# Reshaping a minibinder for a CheW-like domain

The target was a CheW-like domain-containing protein from unclassified Oleiphilus.

Target sequence: MSGEVAHSFEALRNLAKKSAQFAVGLPAQDEAVEYFSGIGFSFAGLQLVAELGTVAELLDVPKYTIIPGVKPWVLGVSNIRGRLIPIIDLARYFGLKTEKARARERRILVVEQGDILSGLMVDSVQGMQHFERSTLKTATTVQIPQSIVSLVDGAFERDERDWLVFDAKRLVSDDQFSRVSLTQN

Starting minibinder: MSEREELKEKIKKILEIFEPLVESDDMVKNAKSVLINILGGSELIREVVKKEVEEFREEWRKRKRQ

Predicted structure:
Amino acid sequence: MSGEVAHSFEALRNLAKKSAQFAVGLPAQDEAVEYFSGIGFSFAGLQLVAELGTVAELLDVPKYTIIPGVKPWVLGVSNIRGRLIPIIDLARYFGLKTEKARARERRILVVEQGDILSGLMVDSVQGMQHFERSTLKTATTVQIPQSIVSLVDGAFERDERDWLVFDAKRLVSDDQFSRVSLTQN
Amino acid sequence: MSEREELKEKIKKILEIFEPLVESDDMVKNAKSVLINILGGSELIREVVKKEVEEFREEWRKRKRQ
């Protein structure tokens, strides 16, 4: 099947509705360069960035206790500073291939939703990334798997590569993650 | 064995795995949310998890009083 579908996302539409800073009159300072800052990471061959403040922590992969008989994307559970945190293989959660050749580069993005913490294992982390917000684009030539498309808020281009803006907070609060009780079909 | 009974036994086994990791009453409350997260949040799962975690909490509290 073709994986060359560029998507116009409801999330991108909502991003356009998120207003910029207030602009007043002579606004060079107010409308000057505003930056998106976030943590760059990769999984399943995708290059992504999560806005600073949506990831509570970045950790090395901790020792975790394997839980038998659970969903295959649940690697286990770890006690991290007095909190039980499930370790989730993010690529498997979305039904994508895990790249084993990069196991030592894997890291955990801890995401908080209310009183729930989730440890999202990703294939690698590229560290802090900074982009001019005005350069956010709503279309990309990157082939985005259907399972992820609703969580991508747009893309920034750097060095002829796109960084997909990934909404980790929406992941943990979206129907795909937390609202299983609603009929999905 | 029914799906409900299979789920109950699975949840009990997971709680046994959680037990040595649990260090506070807050972590017992946390275990409920973790179970729903890793097993899914269907009505059946939520119902069985609620009951089994309450039983686990009572047993855990008894051990802590010792």
């Amino acid at each position: 099947m073709s994986g060359e579908v560029a998507h116009s996302f409801e999330a991108l539409r909502n991003l356009a509705k998120k207003s910029a800073q207030f602009a007043v009159g002579l606004p060079a300072q107010d409308e000057a360069v505003e930056y998106f800052s976030g943590i760059g990471f990769s999984f399943a061959g995708l290059q992504l960035v999560a806005e600073l403040g949506t990831v509570a922590e970045l950790l090395d992969v901790p020792k975790y206790t394997i839980i038998p008989g659970v969903k295959p994307w649940v690697l286990g559970v770890s006690n991290i500073r007095g909190r039980l945190i499930p370790i989730i293989d993010l690529a498997r959660y979305f039904g994508l291939k895990t790249e084993k050749a990069r196991a030592r580069e894997r890291r955990i993005l801890v995401v908080e939703q209310g009183d729930i913490l989730s440890g999202l294992m990703v294939d690698s982390v590229q560290g802090m990334q900074h982009f001019e917000r005005s350069t956010l684009k709503t279309a990309t030539t990157v082939q985005i798997p259907q399972s992820i498309v609703s969580l991508v808020d747009g893309a920034f281009e750097r060095d002829e590569r796109d960084w997909l803006v990934f909404d980790a907070k929406r992941l943990v609060s979206d129907d795909q993650f937390s609202r299983v009780s609603l009929t999905q079909n | 064995m029914s799906e409900r009974e299979e789920l109950k036994e699975k949840i009990k086994k997971i709680l046994e795995i959680f037990e040595p990791l649990v260090e506070s009453d807050d972590m017992v409350k946390n275990a409920k949310s973790v179970l729903i997260n890793i097993l899914g949040g269907s009505e059946l799962i939520r119902e069985v998890v609620k009951k089994e975690v309450e039983e686990f909490r009572e047993e855990w509290r008894k051990r802590k009083r010792q």

All structures and binding effects described here were predicted by computer, and none is an experimental result.

## The end of helix 2

The first step paired Asn37Val with Gly41Trp, and the variant underperformed the starting design in silico by a wide margin. Asn37, in the binder's second helix, had rested against the target's Phe177, while Gly41, in the following loop, had no stable contact. The variant had no reliable bound pose. A bulky tryptophan may have been hard to fit into a loop shaped by glycine, but the two edits could not be judged separately. The starting design remained the incumbent.

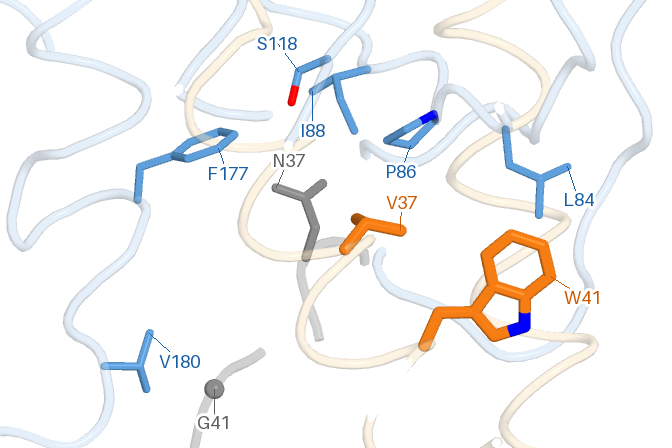
Asn37Val and Gly41Trp, overlaid on the earlier pose near the target's Pro86, Ile88 and Phe177, with old side chains gray, new ones orange and target residues blue. Only one of the repeated predictions is pictured each time, with dashes for its possible hydrogen bonds; a bond that most other predictions lack is treated as absent in the text.

## Around the target's Val77 and Leu84

Met27Lys underperformed in silico and was dropped. In helix 2, methionine had lain across the target's Asn79, Gly82 and Leu84, whereas lysine kept only Gly82. The binder also shifted, pulling helix 1 away from its contacts with the target's Ile67, Pro68 and Gly69. A charged tip was probably a poor substitute for methionine's nonpolar one beside Leu84.

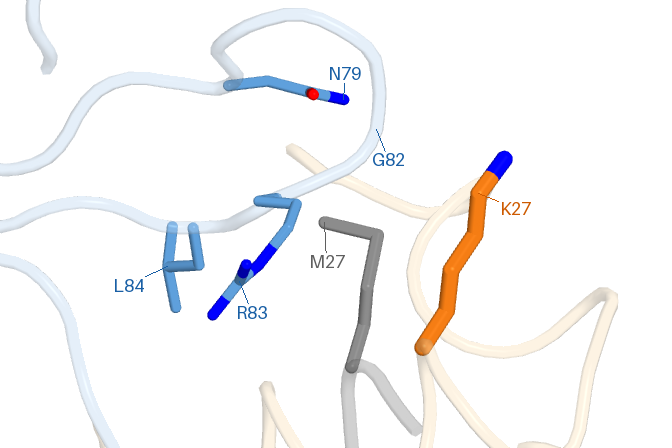
Met27Lys beside the target's Asn79, Gly82 and Leu84.

Next came Phe18Leu, which outperformed the incumbent in silico and replaced it. The phenylalanine in helix 1 had touched the target's Ile67, Val77 and Leu84, and leucine kept the first two. The binder's Ile17 also lost the target's Thr65, and its Ser33 lost the target's Ile116. Lost contacts hardly explain a gain, though the smaller side chain may have fitted this hydrophobic patch more comfortably than a rigid ring.

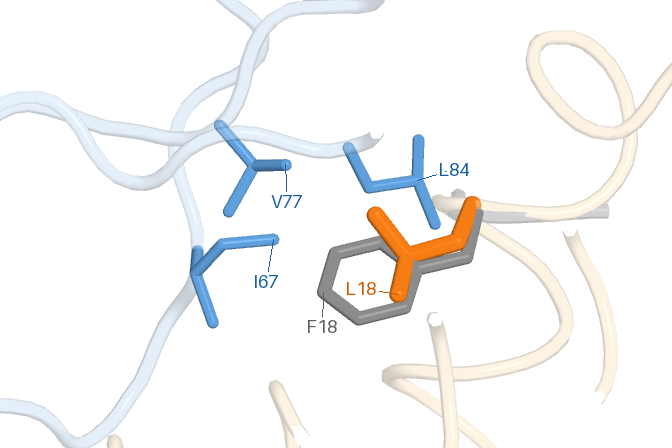
Phe18Leu with the target's Ile67, Val77 and Leu84.

Together, Glu23Phe, Met27Leu, Val34Tyr and Leu39Ser underperformed heavily in silico and were discarded. The binder's Met27 and Val34 had both leaned on the target's Leu84. Its Glu23 had grazed the target's Asn79, and its Leu39 the target's Val180 and Ser181. Afterward, no dependable pose emerged. Tyrosine might have crowded the space that valine filled, although any of the four edits could have contributed.

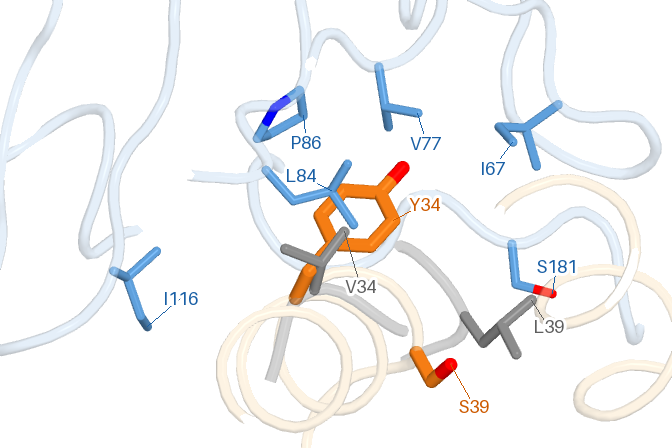
Val34Tyr and Leu39Ser with the target's Val77, Leu84, Pro86 and Ser181.

The following step combined Asn30Gln, Ser33Pro, Val34Thr and Asn37Ile, all in helix 2, and roughly matched the incumbent in silico. Gln30 preserved the hydrogen bond to the target's Leu84 backbone and reached its Arg83. Pro33 exchanged serine's hydrogen bond to the target's Asp115 for contact with Ile116. Thr34 moved from the target's Leu84 to Val77, and Ile37 added the target's Pro86 to an existing contact with Ile116. Gains and losses may have cancelled, and the set was not kept.

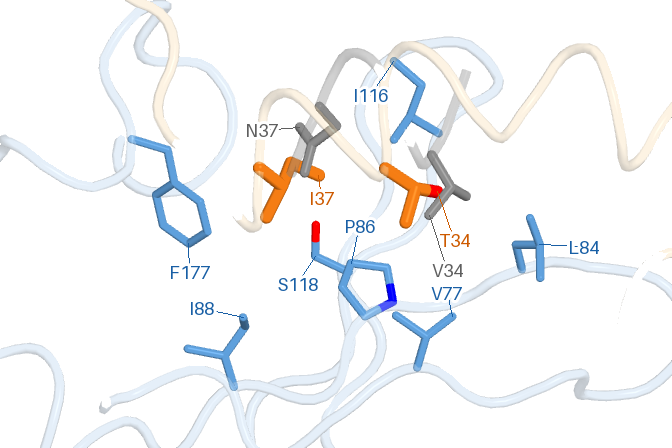
Asn37Ile and Val34Thr among the target's Val77, Leu84, Pro86 and Ile116.

Val34Met made no clear difference in silico, so valine stayed. The longer side chain extended the contact with the target's Leu84 to Val77 and Pro86, while the binder's residues 37 and 38 gained hydrogen bonds to the target's Lys71. The site apparently had room for a flexible hydrophobic residue, without rewarding the extra reach.

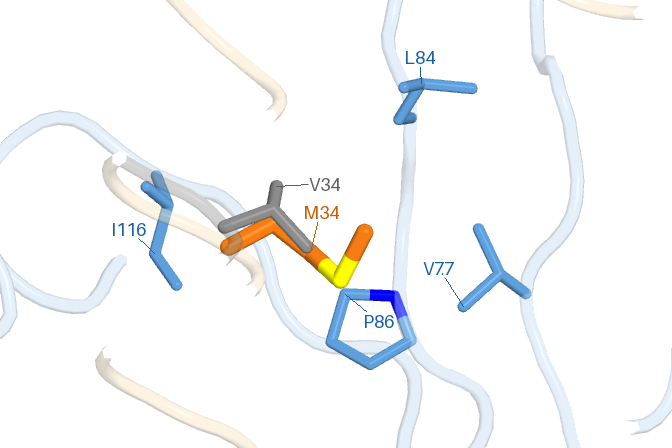
Val34Met near the target's Val77, Leu84 and Pro86.

With Leu21Met, the design again ran level with the incumbent in silico. Leu21, in helix 1, had touched the target's Leu84 and hydrogen-bonded through its backbone to Asn79. Methionine lost that bond but spread across the target's Val77, Ser78, Asn79 and Leu84. It seemed an even trade and was not adopted.

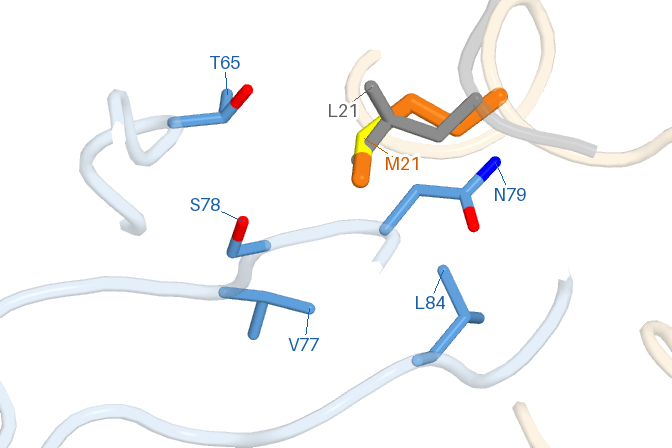
Leu21Met alongside the target's Val77, Ser78, Asn79 and Leu84.

Glu23Asp with Val34Pro underperformed badly in silico and went no further. Loop residue 23 still only brushed the target's Asn79, and residue 34 still met its Leu84. However, the binder's Asn30 lost both its backbone hydrogen bond and its side-chain contact with the target's Leu84, and Asn37 slid from the target's Ile116 to Pro86. Proline cannot donate a helical hydrogen bond, so it may have distorted helix 2 here, though it was never tested alone.

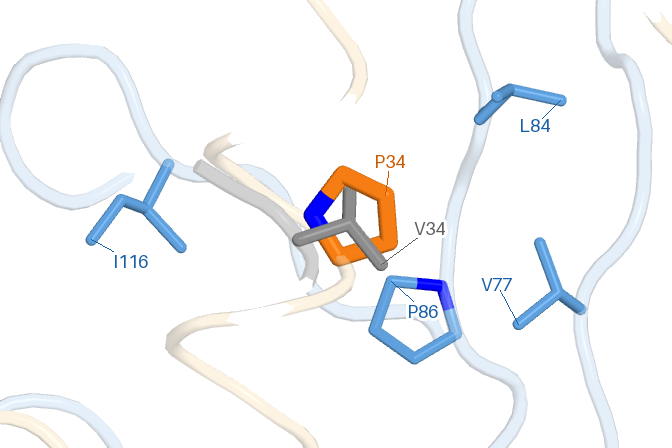
Val34Pro facing the target's Val77, Leu84 and Pro86.

The pair Leu21Val and Leu39Gln also underperformed sharply in silico, leaving the incumbent in place. The shorter Val21 touched the target's Asn79 but lost the hydrogen bond to it and no longer reached Leu84. Gln39 put a polar group near the target's Val70, Val180 and Ser181, with only faint contact. Since methionine at 21 had kept Leu84 and been tolerated, losing that reach was a plausible cause, as was losing the nonpolar Leu39.

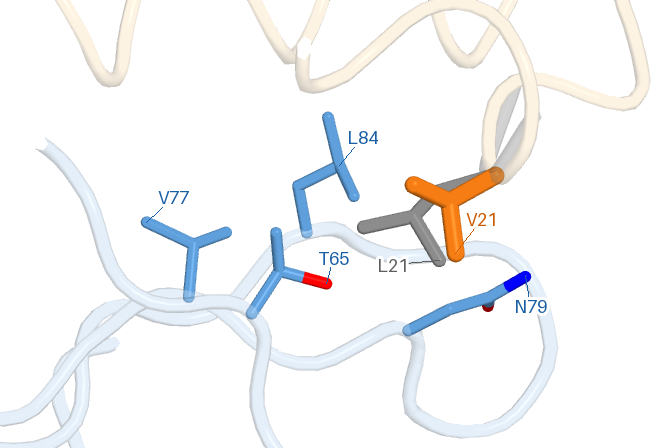
Leu21Val with the target's Val77, Asn79 and Leu84.

On its own, Val34Thr underperformed in silico and was rejected. Threonine kept the target's Leu84, added Val77 and even hydrogen-bonded to the Leu84 backbone. Because it resembles valine in shape, the likely cost was burying a hydroxyl among hydrophobic side chains. The accompanying edits may have offset that cost in the earlier combination.

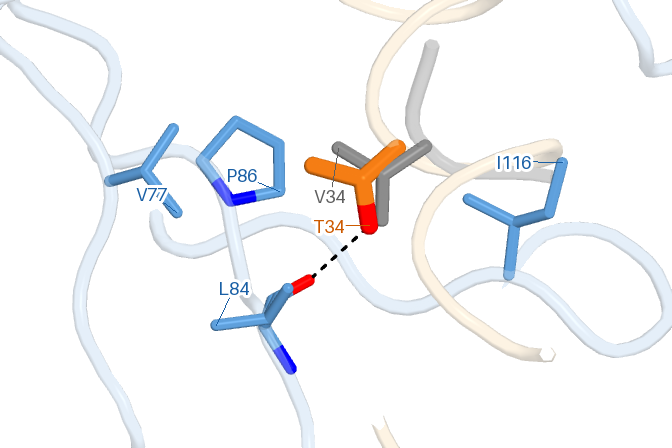
Val34Thr beside the target's Val77 and Leu84.

## From the target's Gly69 loop to Ile116

A step combining Lys10Arg, Ile17Met, Val34Ala and Ile38Val underperformed by a large margin in silico, and none was retained. In helix 1, Arg10 kept the hydrogen bond to the target's Gly69 backbone but leaned on Leu182 instead of Gly69, and Met17 stayed on the target's Pro68. In helix 2, Ala34 still touched the target's Leu84. Val38 kept the target's Val70 and gained Val74 and Pro86, but lost Val180 and a backbone hydrogen bond with Ser181. Shrinking two neighboring hydrophobic residues may have left the interface underfilled.

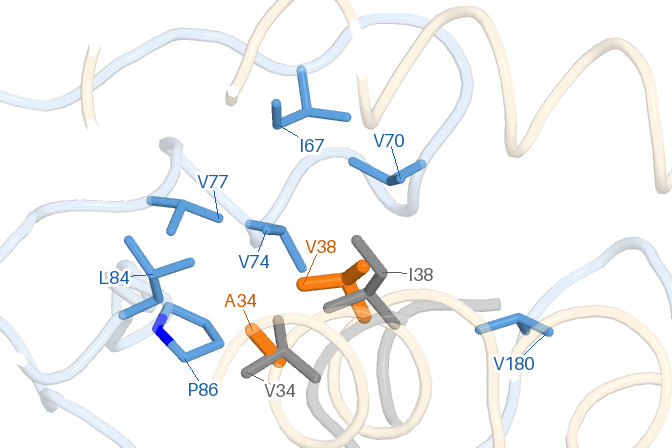
Ile38Val and Val34Ala among the target's Val70, Val74, Leu84 and Pro86.

Ser33Pro and Ser42Glu together outperformed the incumbent in silico, and both were carried forward. Serine at 33 had hydrogen-bonded to the target's Asp115, whereas proline lay against both Asp115 and Ile116. Loop residue 42 went from no stable contact to a slight touch on the target's Val180. The binder's Ile38 gained the target's Val74 and a backbone hydrogen bond with Lys71, while Asn30 lost its side-chain packing against the target's Leu84. Proline's nonpolar ring may have suited Ile116, but neither edit was isolated.

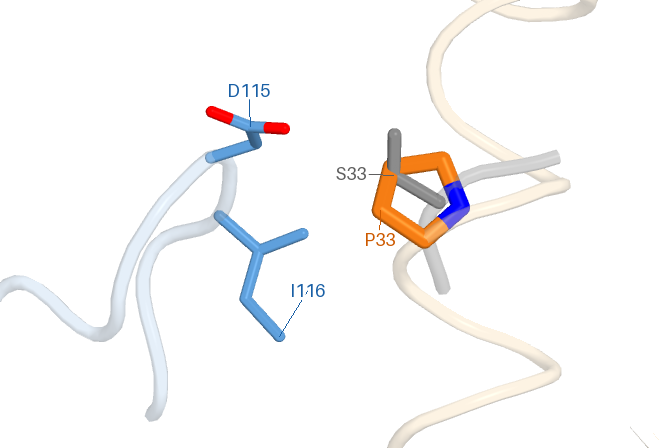
Ser33Pro next to the target's Asp115 and Ile116.

Against this new incumbent, Leu18Trp, Val34Leu, Ile38Leu and Gly41Gln underperformed severely in silico and were set aside. Trp18 added the target's Leu84 to Ile67 and Val77, and Leu34 kept valine's partners. Leu38 abandoned the target's Val70, Lys71, Val74 and Pro86 for Ile67, Val180 and Ser181, while Gln41 lost glycine's backbone hydrogen bond with the target's Ser178. The whole binder shifted, perhaps because of the added bulk and altered branching.

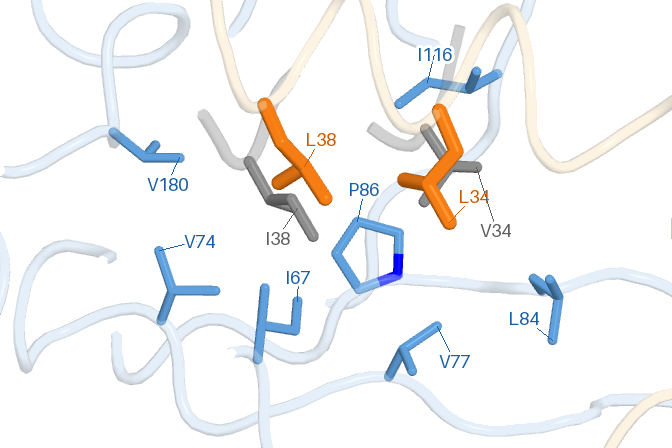
Ile38Leu and Val34Leu with the target's Ile67, Val74, Leu84, Pro86 and Val180.

Asn30Gln alone left performance essentially unchanged in silico, and asparagine was kept. Glutamine maintained the hydrogen bond to the target's Leu84 backbone, added another to Gly82, and lay against Arg83 and Leu84. Meanwhile, the binder's Val34 lost the target's Ile116. Either amide appeared able to serve this exposed stretch of target backbone.

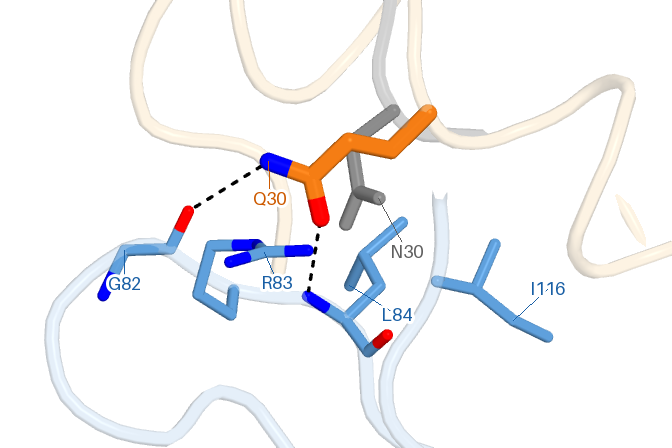
Asn30Gln near the target's Gly82, Arg83 and Leu84.

## The edges of helix 2 and the outer surface

Ala31Glu plus Gly40Ser underperformed drastically in silico and was not kept. The binder's Ala31 had lightly touched the target's Leu84, and its loop residue Gly40 had skimmed the target's Lys71 and Ser178. The variant could not be placed on the target with confidence. Those slight contacts explained little, but a charge beside Leu84 or a less flexible turn could have been responsible.

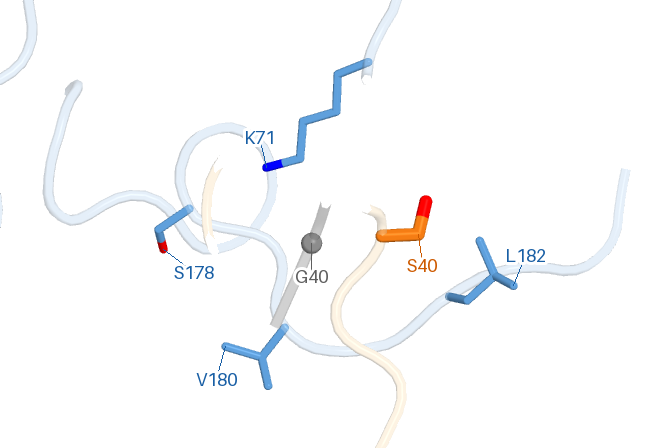
Gly40Ser near the target's Lys71, Ser178 and Val180.

Lys13Arg, Glu19Asp, Asn37Ile and Arg46Lys outperformed the incumbent in silico as a group, and all were adopted. The swaps at 13 and 19 in helix 1 and at 46 in helix 3 conserved charge, and none of the new residues made lasting target contact. Ile37 gave up asparagine's hydrogen bond to the target's Gln113 and its contact with Ile116, settling on Pro86. The binder's Val34 moved from the target's Ile116 toward Val77, and its Ile38 released Pro86. A better hydrophobic match at 37 was a possible explanation, although both earlier combinations with a nonpolar residue there had brought no gain.

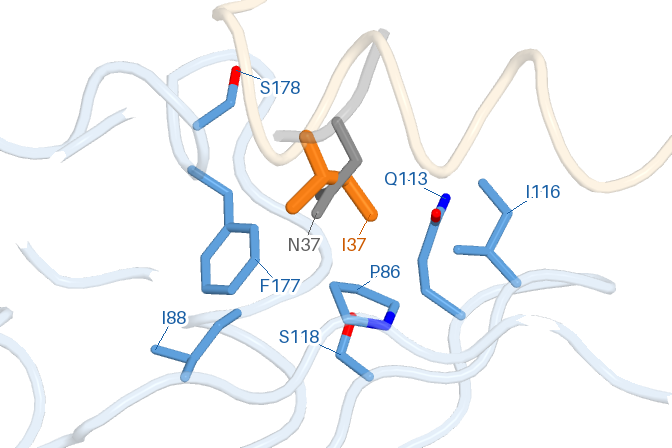
Asn37Ile with the target's Pro86, Gln113 and Ile116.

## The resulting complex

That variant was the best overall. It far outperformed the starting design in silico, with a confidently predicted interface, and carried Lys13Arg, Phe18Leu, Glu19Asp, Ser33Pro, Asn37Ile, Ser42Glu and Arg46Lys.

Final sequence: MSEREELKEKIKRILEILDPLVESDDMVKNAKPVLIIILGGEELIKEVVKKEVEEFREEWRKRKRQ

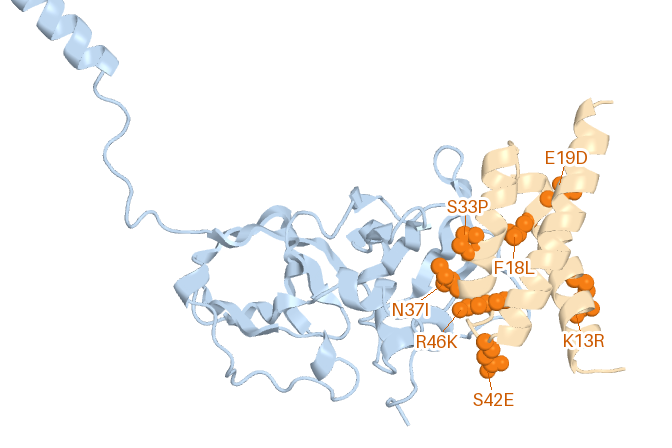
The whole final complex, with the target pale blue, the binder pale orange and side chains that differ from the start as orange spheres.

## What this target wants

The predictions favored a close-fitting hydrophobic face over the target's Ile67, Val77, Leu84 and Pro86. On binder helix 1, that meant Ile14 and Ile17 against the target's Ile67 and Pro68, leucine over phenylalanine at 18, and leucine or methionine at 21 to reach the target's Leu84. On helix 2, it meant methionine at 27, valine or methionine at 34, and Ile38 and Leu39 against the target's Val70 loop. Pro33 on the target's Ile116 and Ile37 on its Pro86 were favored only within groups of edits.

Polar binder residues in the preferred model lined the rim: Lys10 bonded to the target's Gly69 backbone, Glu23 to Asn79, and Asn30 to the Leu84 backbone, where glutamine did equally well.

The clearest things to avoid, according to the predictions, were lysine at binder position 27 and threonine at 34. Combined edits gave less certain warnings against large aromatics at 18 or 34, proline or alanine at 34, valine at 21, charge at 31, polar residues at 39, and replacing Ile38, Gly40 or Gly41. Extra contacts alone did not reliably improve predicted binding, and the shape and polarity of each side chain appeared to matter more.